Antibody Fv variants against a Treponema helix-turn-helix protein

The target was a helix-turn-helix domain-containing protein from Treponema, possibly a single domain of it: MAVQFFSSDEIAERANVSRSAVLKWACNNDVGFLGKGVRKTYVFTEEDYERFLKRPKPGKRAKTVDNS

The site consisted mostly of loops, with a few charged helical residues. The starting binder was an antibody Fv: VH: EVQLVQSGAEVKKPGESLKISCKGSGYTSTNYLIGWVRQMPGKGLEWMGIIYPHNDATRYSPSFQGQVTISADKSITTAYLQWSSLKASDTAMYYCARNPPDDGFELAYWGQGTLVTVSS VL: DIVMTQTPLSSPVTLGQPASISCRSSQSLLKSEGNNALSWLQQRPGQPPRLLIYKASNRFSGVPDRFSGSGAGTDFTLKISRVEAEDVGVYYCMQSTQFPQTFGGGTKVEIK

A model of the two together, with the target as the first chain:
Amino acid sequence: MAVQFFSSDEIAERANVSRSAVLKWACNNDVGFLGKGVRKTYVFTEEDYERFLKRPKPGKRAKTVDNS
Amino acid sequence: EVQLVQSGAEVKKPGESLKISCKGSGYTSTNYLIGWVRQMPGKGLEWMGIIYPHNDATRYSPSFQGQVTISADKSITTAYLQWSSLKASDTAMYYCARNPPDDGFELAYWGQGTLVTVSS
Amino acid sequence: DIVMTQTPLSSPVTLGQPASISCRSSQSLLKSEGNNALSWLQQRPGQPPRLLIYKASNRFSGVPDRFSGSGAGTDFTLKISRVEAEDVGVYYCMQSTQFPQTFGGGTKVEIK
């Protein structure tokens, strides 16, 4: 089966989380990308999405804060 | 300096297989996208799909899912478009294109096209 | 899928006069990071497509400044300030905001 990829926006929608949360995780978890510097376009596989869903989360519901 | 050179024109019969190529030069990174675009004679452009050669991840247009295979060999900077059984309706010009050097999924650098003619 | 609708289908223009091409999308092309992922392509007779404008208003490298793009959301315009003989061809808009990426139907620019 071909390995399918998804955009950061698609991952955020599927997981019902902010795009910021997806990008913050992606930059530290070996997700494929395009571009240089701080502005990257990430290329998520289904495996990357499964890893994102299983990511460590705070022991309590985290308050949404600006820039995090 | 980015250049995409596609394989030559093909004349085939219905039912035959075909694999056409798109070889890039002027870059060494595998962190780019190659897209394939169909243009039937006298018609507009149709987005077929893209591949990320770094890990072979693909995305197809629903209209082409299961109709073609997009693949790549990153060791020679080459992407491929393949049919297992050609139809007369596959007669078209096929272009490959690469994203720009910055972020985004735009199609910036275009190959010269490969004309595929399928006729009895 | 985002449907891209171009008008006019054909734009005959007197040499040296302006041309204006409209592209309308069925959904907003504004991405979360604040840009509109709308491109304009030119296809001269017998040639592959060529990128002119990306992210709605940015001219790609090597594109003359007589080409300009504007618009946001669902309504976009490509303008050629003074049409030259080499500008004859078909112009396409294309969205890259979501998959599948989609093209407009094309606008043929020709000298009358």

All structures and binding effects described here were computed, and none was measured in an experiment. Numbering is sequential along each chain.

At the start, target F5 was surrounded by heavy-chain L33, I50, A57, R59 and F105 and light-chain F99. Heavy-chain Y52 lay against target G32, L34 and V43, while light-chain CDR-L1 reached target R19.

1. Under heavy-chain L33Y and light-chain F99W, predicted affinity fell far below that of the start. Both original residues had touched target F5, and the leucine also met target L34. The candidate could not be placed reliably. Larger rings may have crowded F5, but neither substitution could be blamed alone.

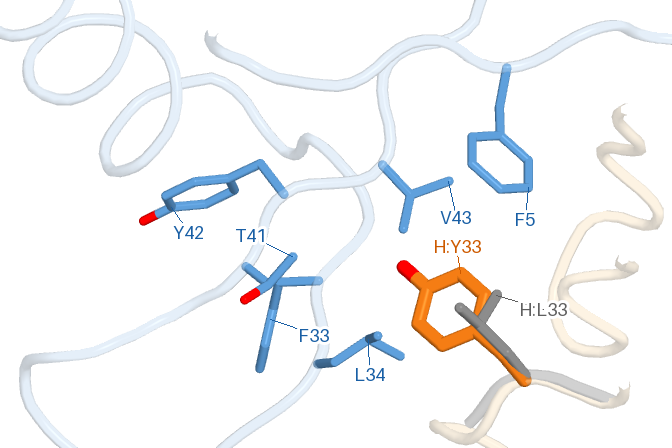
Heavy-chain L33Y laid onto the earlier pose near target F5, L34 and V43, with the old side chain gray, the new one orange and target residues blue. Each close-up shows one of several predicted models, with close polar atoms joined by dashes; the discussion ignores those that don't recur across predictions.

2. Heavy-chain R59E was worth a look, because it impaired predicted binding. This CDR-H2 arginine had rested against target Q4 and F5, hydrogen-bonded to the F5 backbone and formed a salt bridge with target E10. No dependable pose emerged, but glutamate would presumably have turned that attraction into repulsion.

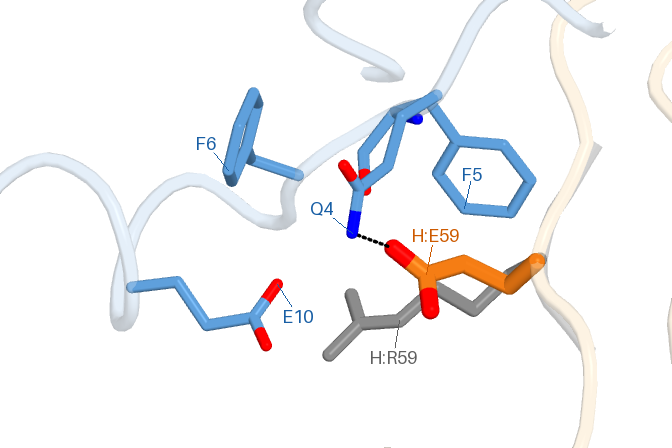
Heavy-chain R59E with target Q4, F5, F6 and E10.

3. Modelled binding after heavy-chain R59Y was greatly reduced. The tyrosine's contacts could not be established. Since a neutral replacement also lost, the likely problem went beyond repulsion to the loss of arginine's charge, reach and hydrogen bonding.

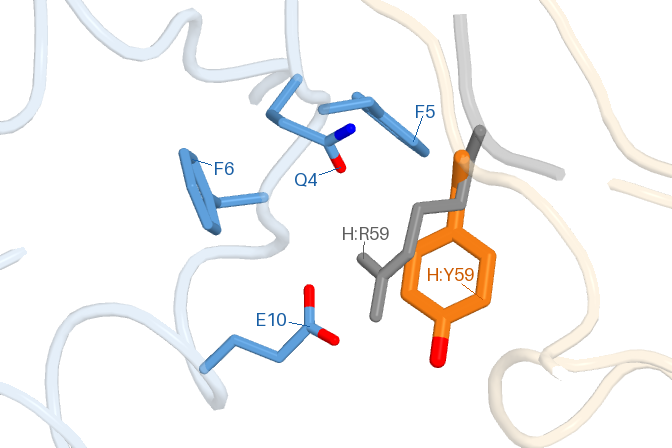
Heavy-chain R59Y with target Q4, F5, F6 and E10.

4. With light-chain E33Y, the computed association seemed to hold. This CDR-L1 position gave up its salt bridge to target R19, but packed against target R19 and R39 and made a backbone hydrogen bond to R39. The exchange was apparently even, and the start remained the running best.

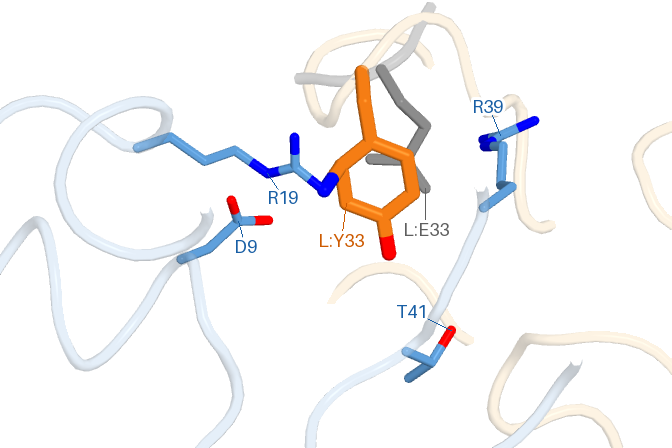
Light-chain E33Y with target D9, R19, R39 and T41.

5. Applied to the running best, heavy-chain N99M was predicted to be highly detrimental. The CDR-H3 asparagine had only grazed target L34, and the candidate had no trustworthy pose. So slight a contact did not explain the loss; perhaps asparagine supported the loop's shape.

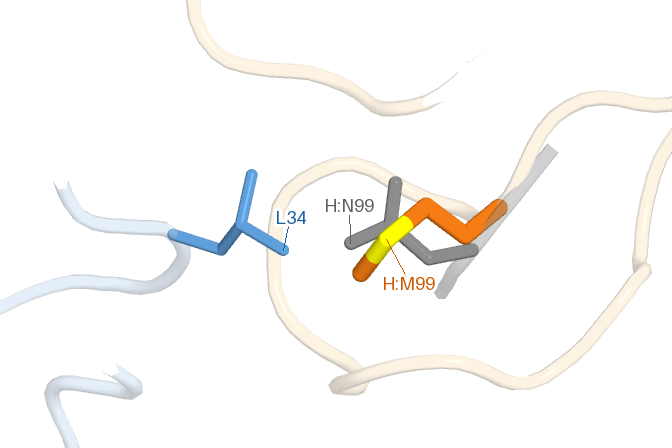
Heavy-chain N99M beside target L34.

6. Under heavy-chain G104T and light-chain F99Y, predicted affinity moved downward. The CDR-H3 glycine had hydrogen-bonded through its backbone to target T41, and the CDR-L3 phenylalanine had bordered target F5. The new arrangement was uncertain. Either a branched residue in the loop or a hydroxyl beside F5 could have been responsible.

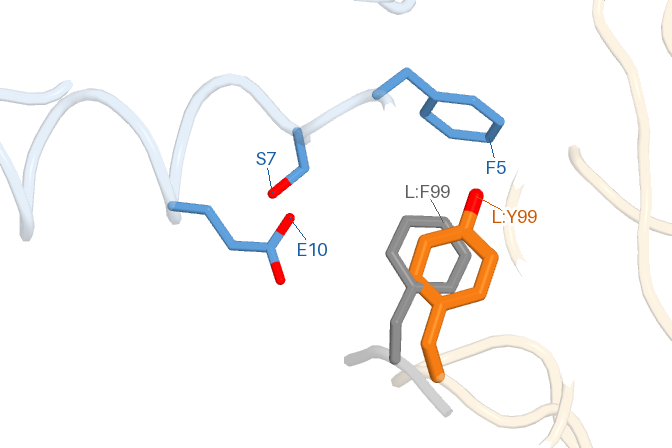
Light-chain F99Y with target F5, S7 and E10.

7. Heavy-chain D56W with heavy-chain R59I merited a look, because the pair severely impaired modelled binding. The aspartate had merely brushed target V3, and neither new residue could be located with confidence. Isoleucine could not supply arginine's salt bridge to target E10, a plausible cause, though the bulky tryptophan may have contributed.

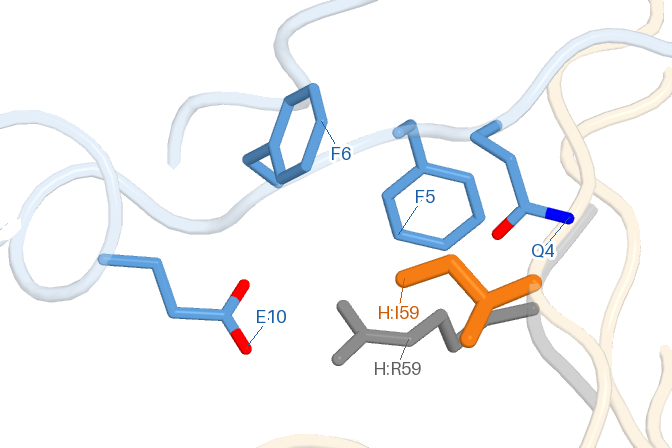
Heavy-chain R59I with target Q4, F5, F6 and E10.

8. Predicted binding after heavy-chain L33F and R59Y was sharply reduced. Both original side chains had contacted target F5, and no reliable pose was found for their replacements. R59Y had already been very costly alone, so this candidate said little about L33F.

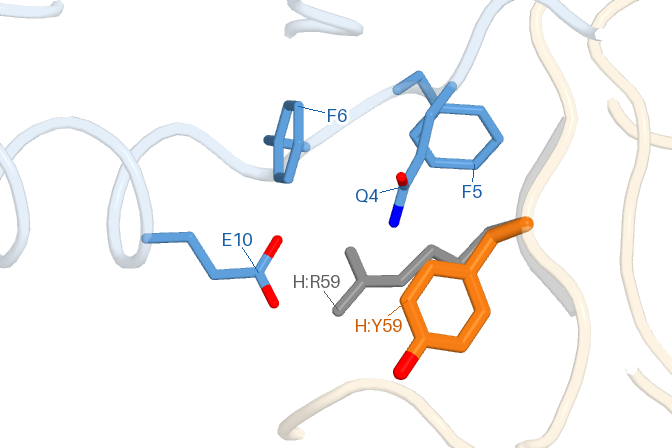
Heavy-chain R59Y laid onto the earlier pose, with target Q4, F5, F6 and E10.

9. With heavy-chain P101E and light-chain K31N, the computed association improved, and this candidate became the running best. The CDR-H3 proline had skimmed target G35, and glutamate skimmed both G35 and K36. Light-chain position 31 kept marginal contact with target D9, while light-chain E33 lost its salt bridge to target R19. These contacts did not explain the gain. An acid near target K36 or a freer loop may have helped, but neither substitution was tested alone.

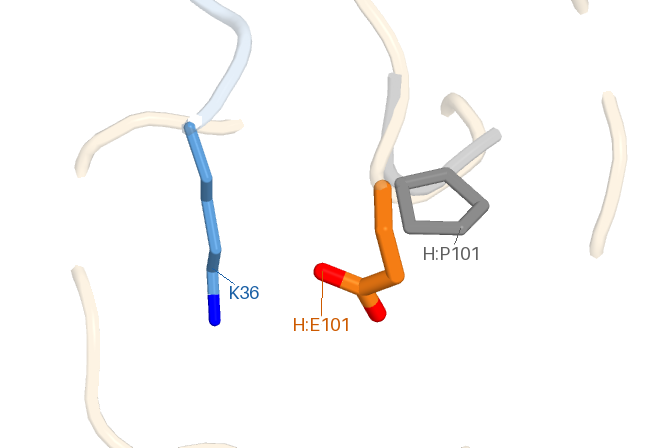
Heavy-chain P101E beside target K36.

10. Applied to the new running best, heavy-chain D102H and light-chain F99S were predicted to be very harmful. The aspartate had scarcely reached target G35, whereas the phenylalanine had packed against target F5. The pose was unresolved. Serine probably left F5 less enclosed, although the histidine could also have mattered.

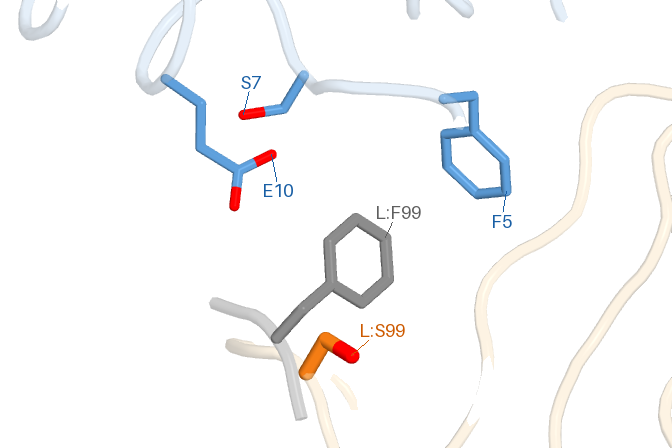
Light-chain F99S with target F5, S7 and E10.

11. Under heavy-chain T58I, expected affinity hardly moved, and the substitution was not kept. Both residues made backbone-to-backbone hydrogen bonds with target V3 and F5, which probably explained the tolerance. Isoleucine added packing on target A2, light-chain S32 and E33 gained polar contacts with target R19, and heavy-chain A57 lost touch with target V3.

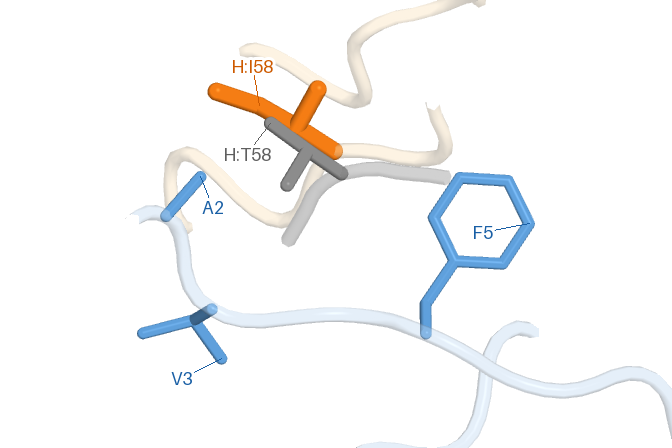
Heavy-chain T58I with target A2, V3 and F5.

12. Light-chain S32N and E33R deserved a look, because together they weakened predicted binding. Asparagine retained serine's hydrogen bond to target D9 and its packing against target R19. Position 33 exchanged a backbone hydrogen bond to target R39 for a bond to the backbone of target K40, and brought positive charge close to R39. Repulsion was a reasonable suspect, though heavy-chain contacts also shifted, with R59 leaving target Q4.

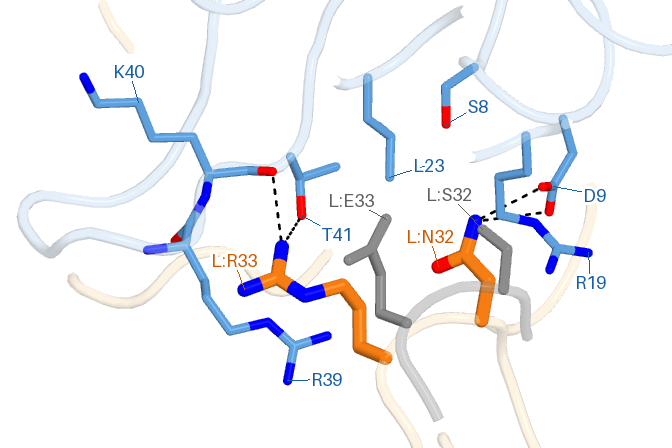
Light-chain S32N and E33R with target D9, R19, R39 and K40.

13. Computed binding after heavy-chain E101G and light-chain N35L was essentially unchanged, so the running best stood. Glycine lost the faint contact with target K36, and leucine just reached target R39, where asparagine had made no steady contact. Light-chain E33 regained its salt bridge to target R19, while heavy-chain D103 left target K40. The heavy-chain glutamate thus looked dispensable, unless other changes compensated.

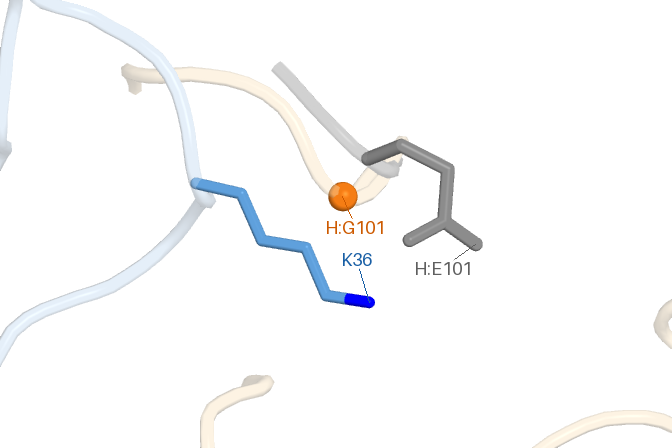
Heavy-chain E101G beside target K36.

14. With light-chain S32Y and N35D, the modelled association appeared to hold, and neither was carried forward. Tyrosine lay against target D9 and R19 but lacked serine's hydrogen bond to D9. Aspartate gained a salt bridge to target R39, which also came near the positive light-chain K55. Gains and costs may have cancelled.

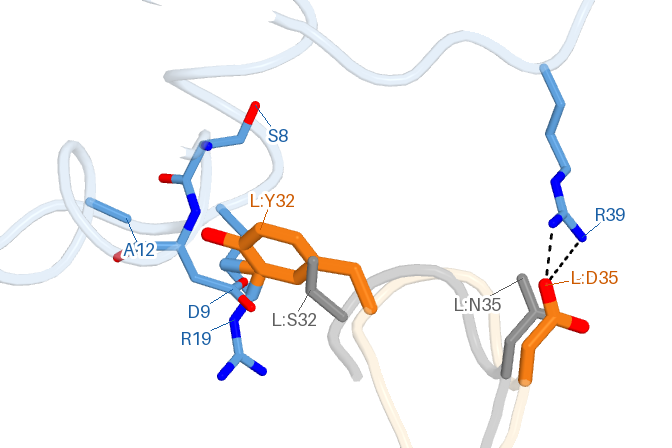
Light-chain S32Y and N35D with target D9, R19 and R39.

15. Applied to the running best, heavy-chain N31R was predicted to be beneficial, and it was kept. The CDR-H1 asparagine had only brushed target F33 and L34, whereas arginine packed against F33. Its long chain and flat, charged tip suit an aromatic neighbour, which probably outweighed the lost contact between heavy-chain A57 and target V3.

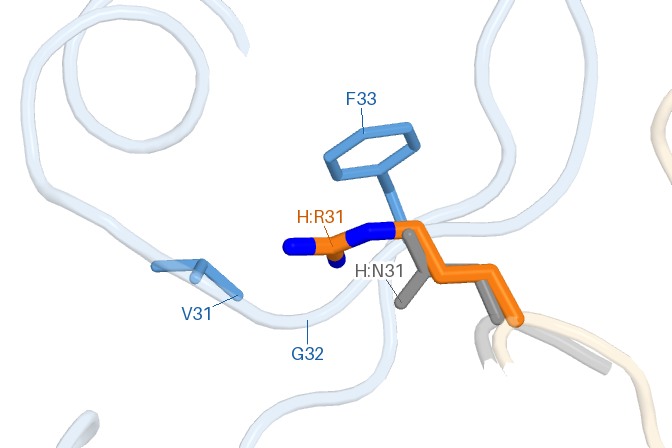
Heavy-chain N31R with target V31, G32 and F33.

16. Under heavy-chain N99L, predicted affinity dropped steeply. Asparagine's glancing contact with target L34 again offered no explanation, and the candidate could not be positioned reliably. Both hydrophobic replacements had now lost heavily, suggesting a structural role for this small polar residue.

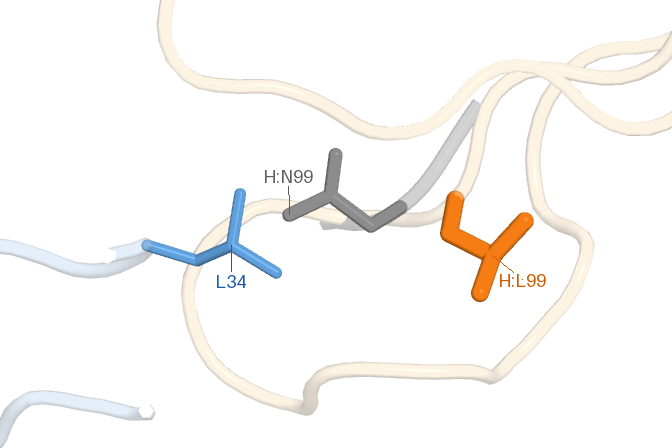
Heavy-chain N99L beside target L34.

17. Heavy-chain P53T with light-chain S32G was worth a look, because the pair improved predicted binding and became the running best. Neither proline nor threonine at this CDR-H2 position made steady target contact. Serine had hydrogen-bonded to target D9, packed against target R19 and bonded to R19 through its backbone; glycine bonded to both through backbone alone. Either loop may have settled more comfortably, but the credit could not be divided.

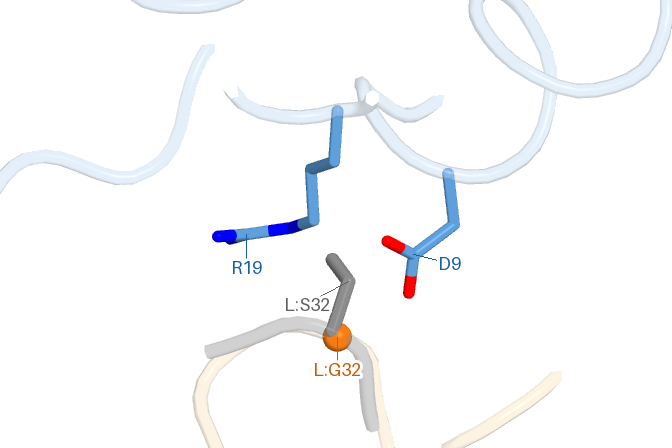
Light-chain S32G with target D9 and R19.

The best design overall was candidate 17, carrying heavy-chain N31R, P53T and P101E and light-chain K31N and S32G: VH: EVQLVQSGAEVKKPGESLKISCKGSGYTSTRYLIGWVRQMPGKGLEWMGIIYTHNDATRYSPSFQGQVTISADKSITTAYLQWSSLKASDTAMYYCARNPEDDGFELAYWGQGTLVTVSS VL: DIVMTQTPLSSPVTLGQPASISCRSSQSLLNGEGNNALSWLQQRPGQPPRLLIYKASNRFSGVPDRFSGSGAGTDFTLKISRVEAEDVGVYYCMQSTQFPQTFGGGTKVEIK

Its predicted binding was far better than that of the start, and its interface was modelled with moderate confidence.

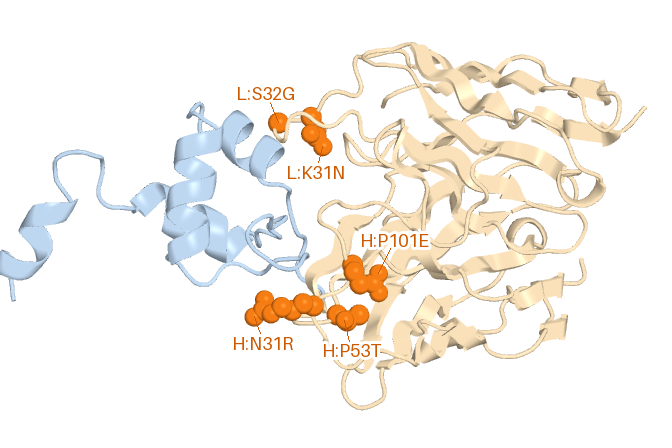
The final complex, with the target pale blue, the binder pale orange and side chains that differ from the start as orange spheres.

The predictions favored a snug hydrophobic enclosure for target F5 and L34, built from heavy-chain L33, I50, Y52, A57 and F105 and light-chain F99. They favored arginine at heavy-chain 59, reaching target E10, and at heavy-chain 31, against target F33. Heavy-chain N99 was best left alone despite its minimal contact.

Backbone hydrogen bonds came from heavy-chain 58, which accepted threonine or isoleucine, and from glycines at heavy-chain 104 and light-chain 32. Light-chain 33 accepted glutamate or tyrosine beside target R19. The predictions argued most clearly against replacing heavy-chain R59 or making heavy-chain 99 hydrophobic. On the weaker evidence of paired substitutions, they also discouraged resizing the side chains around target F5 and placing positive charge beside target R39.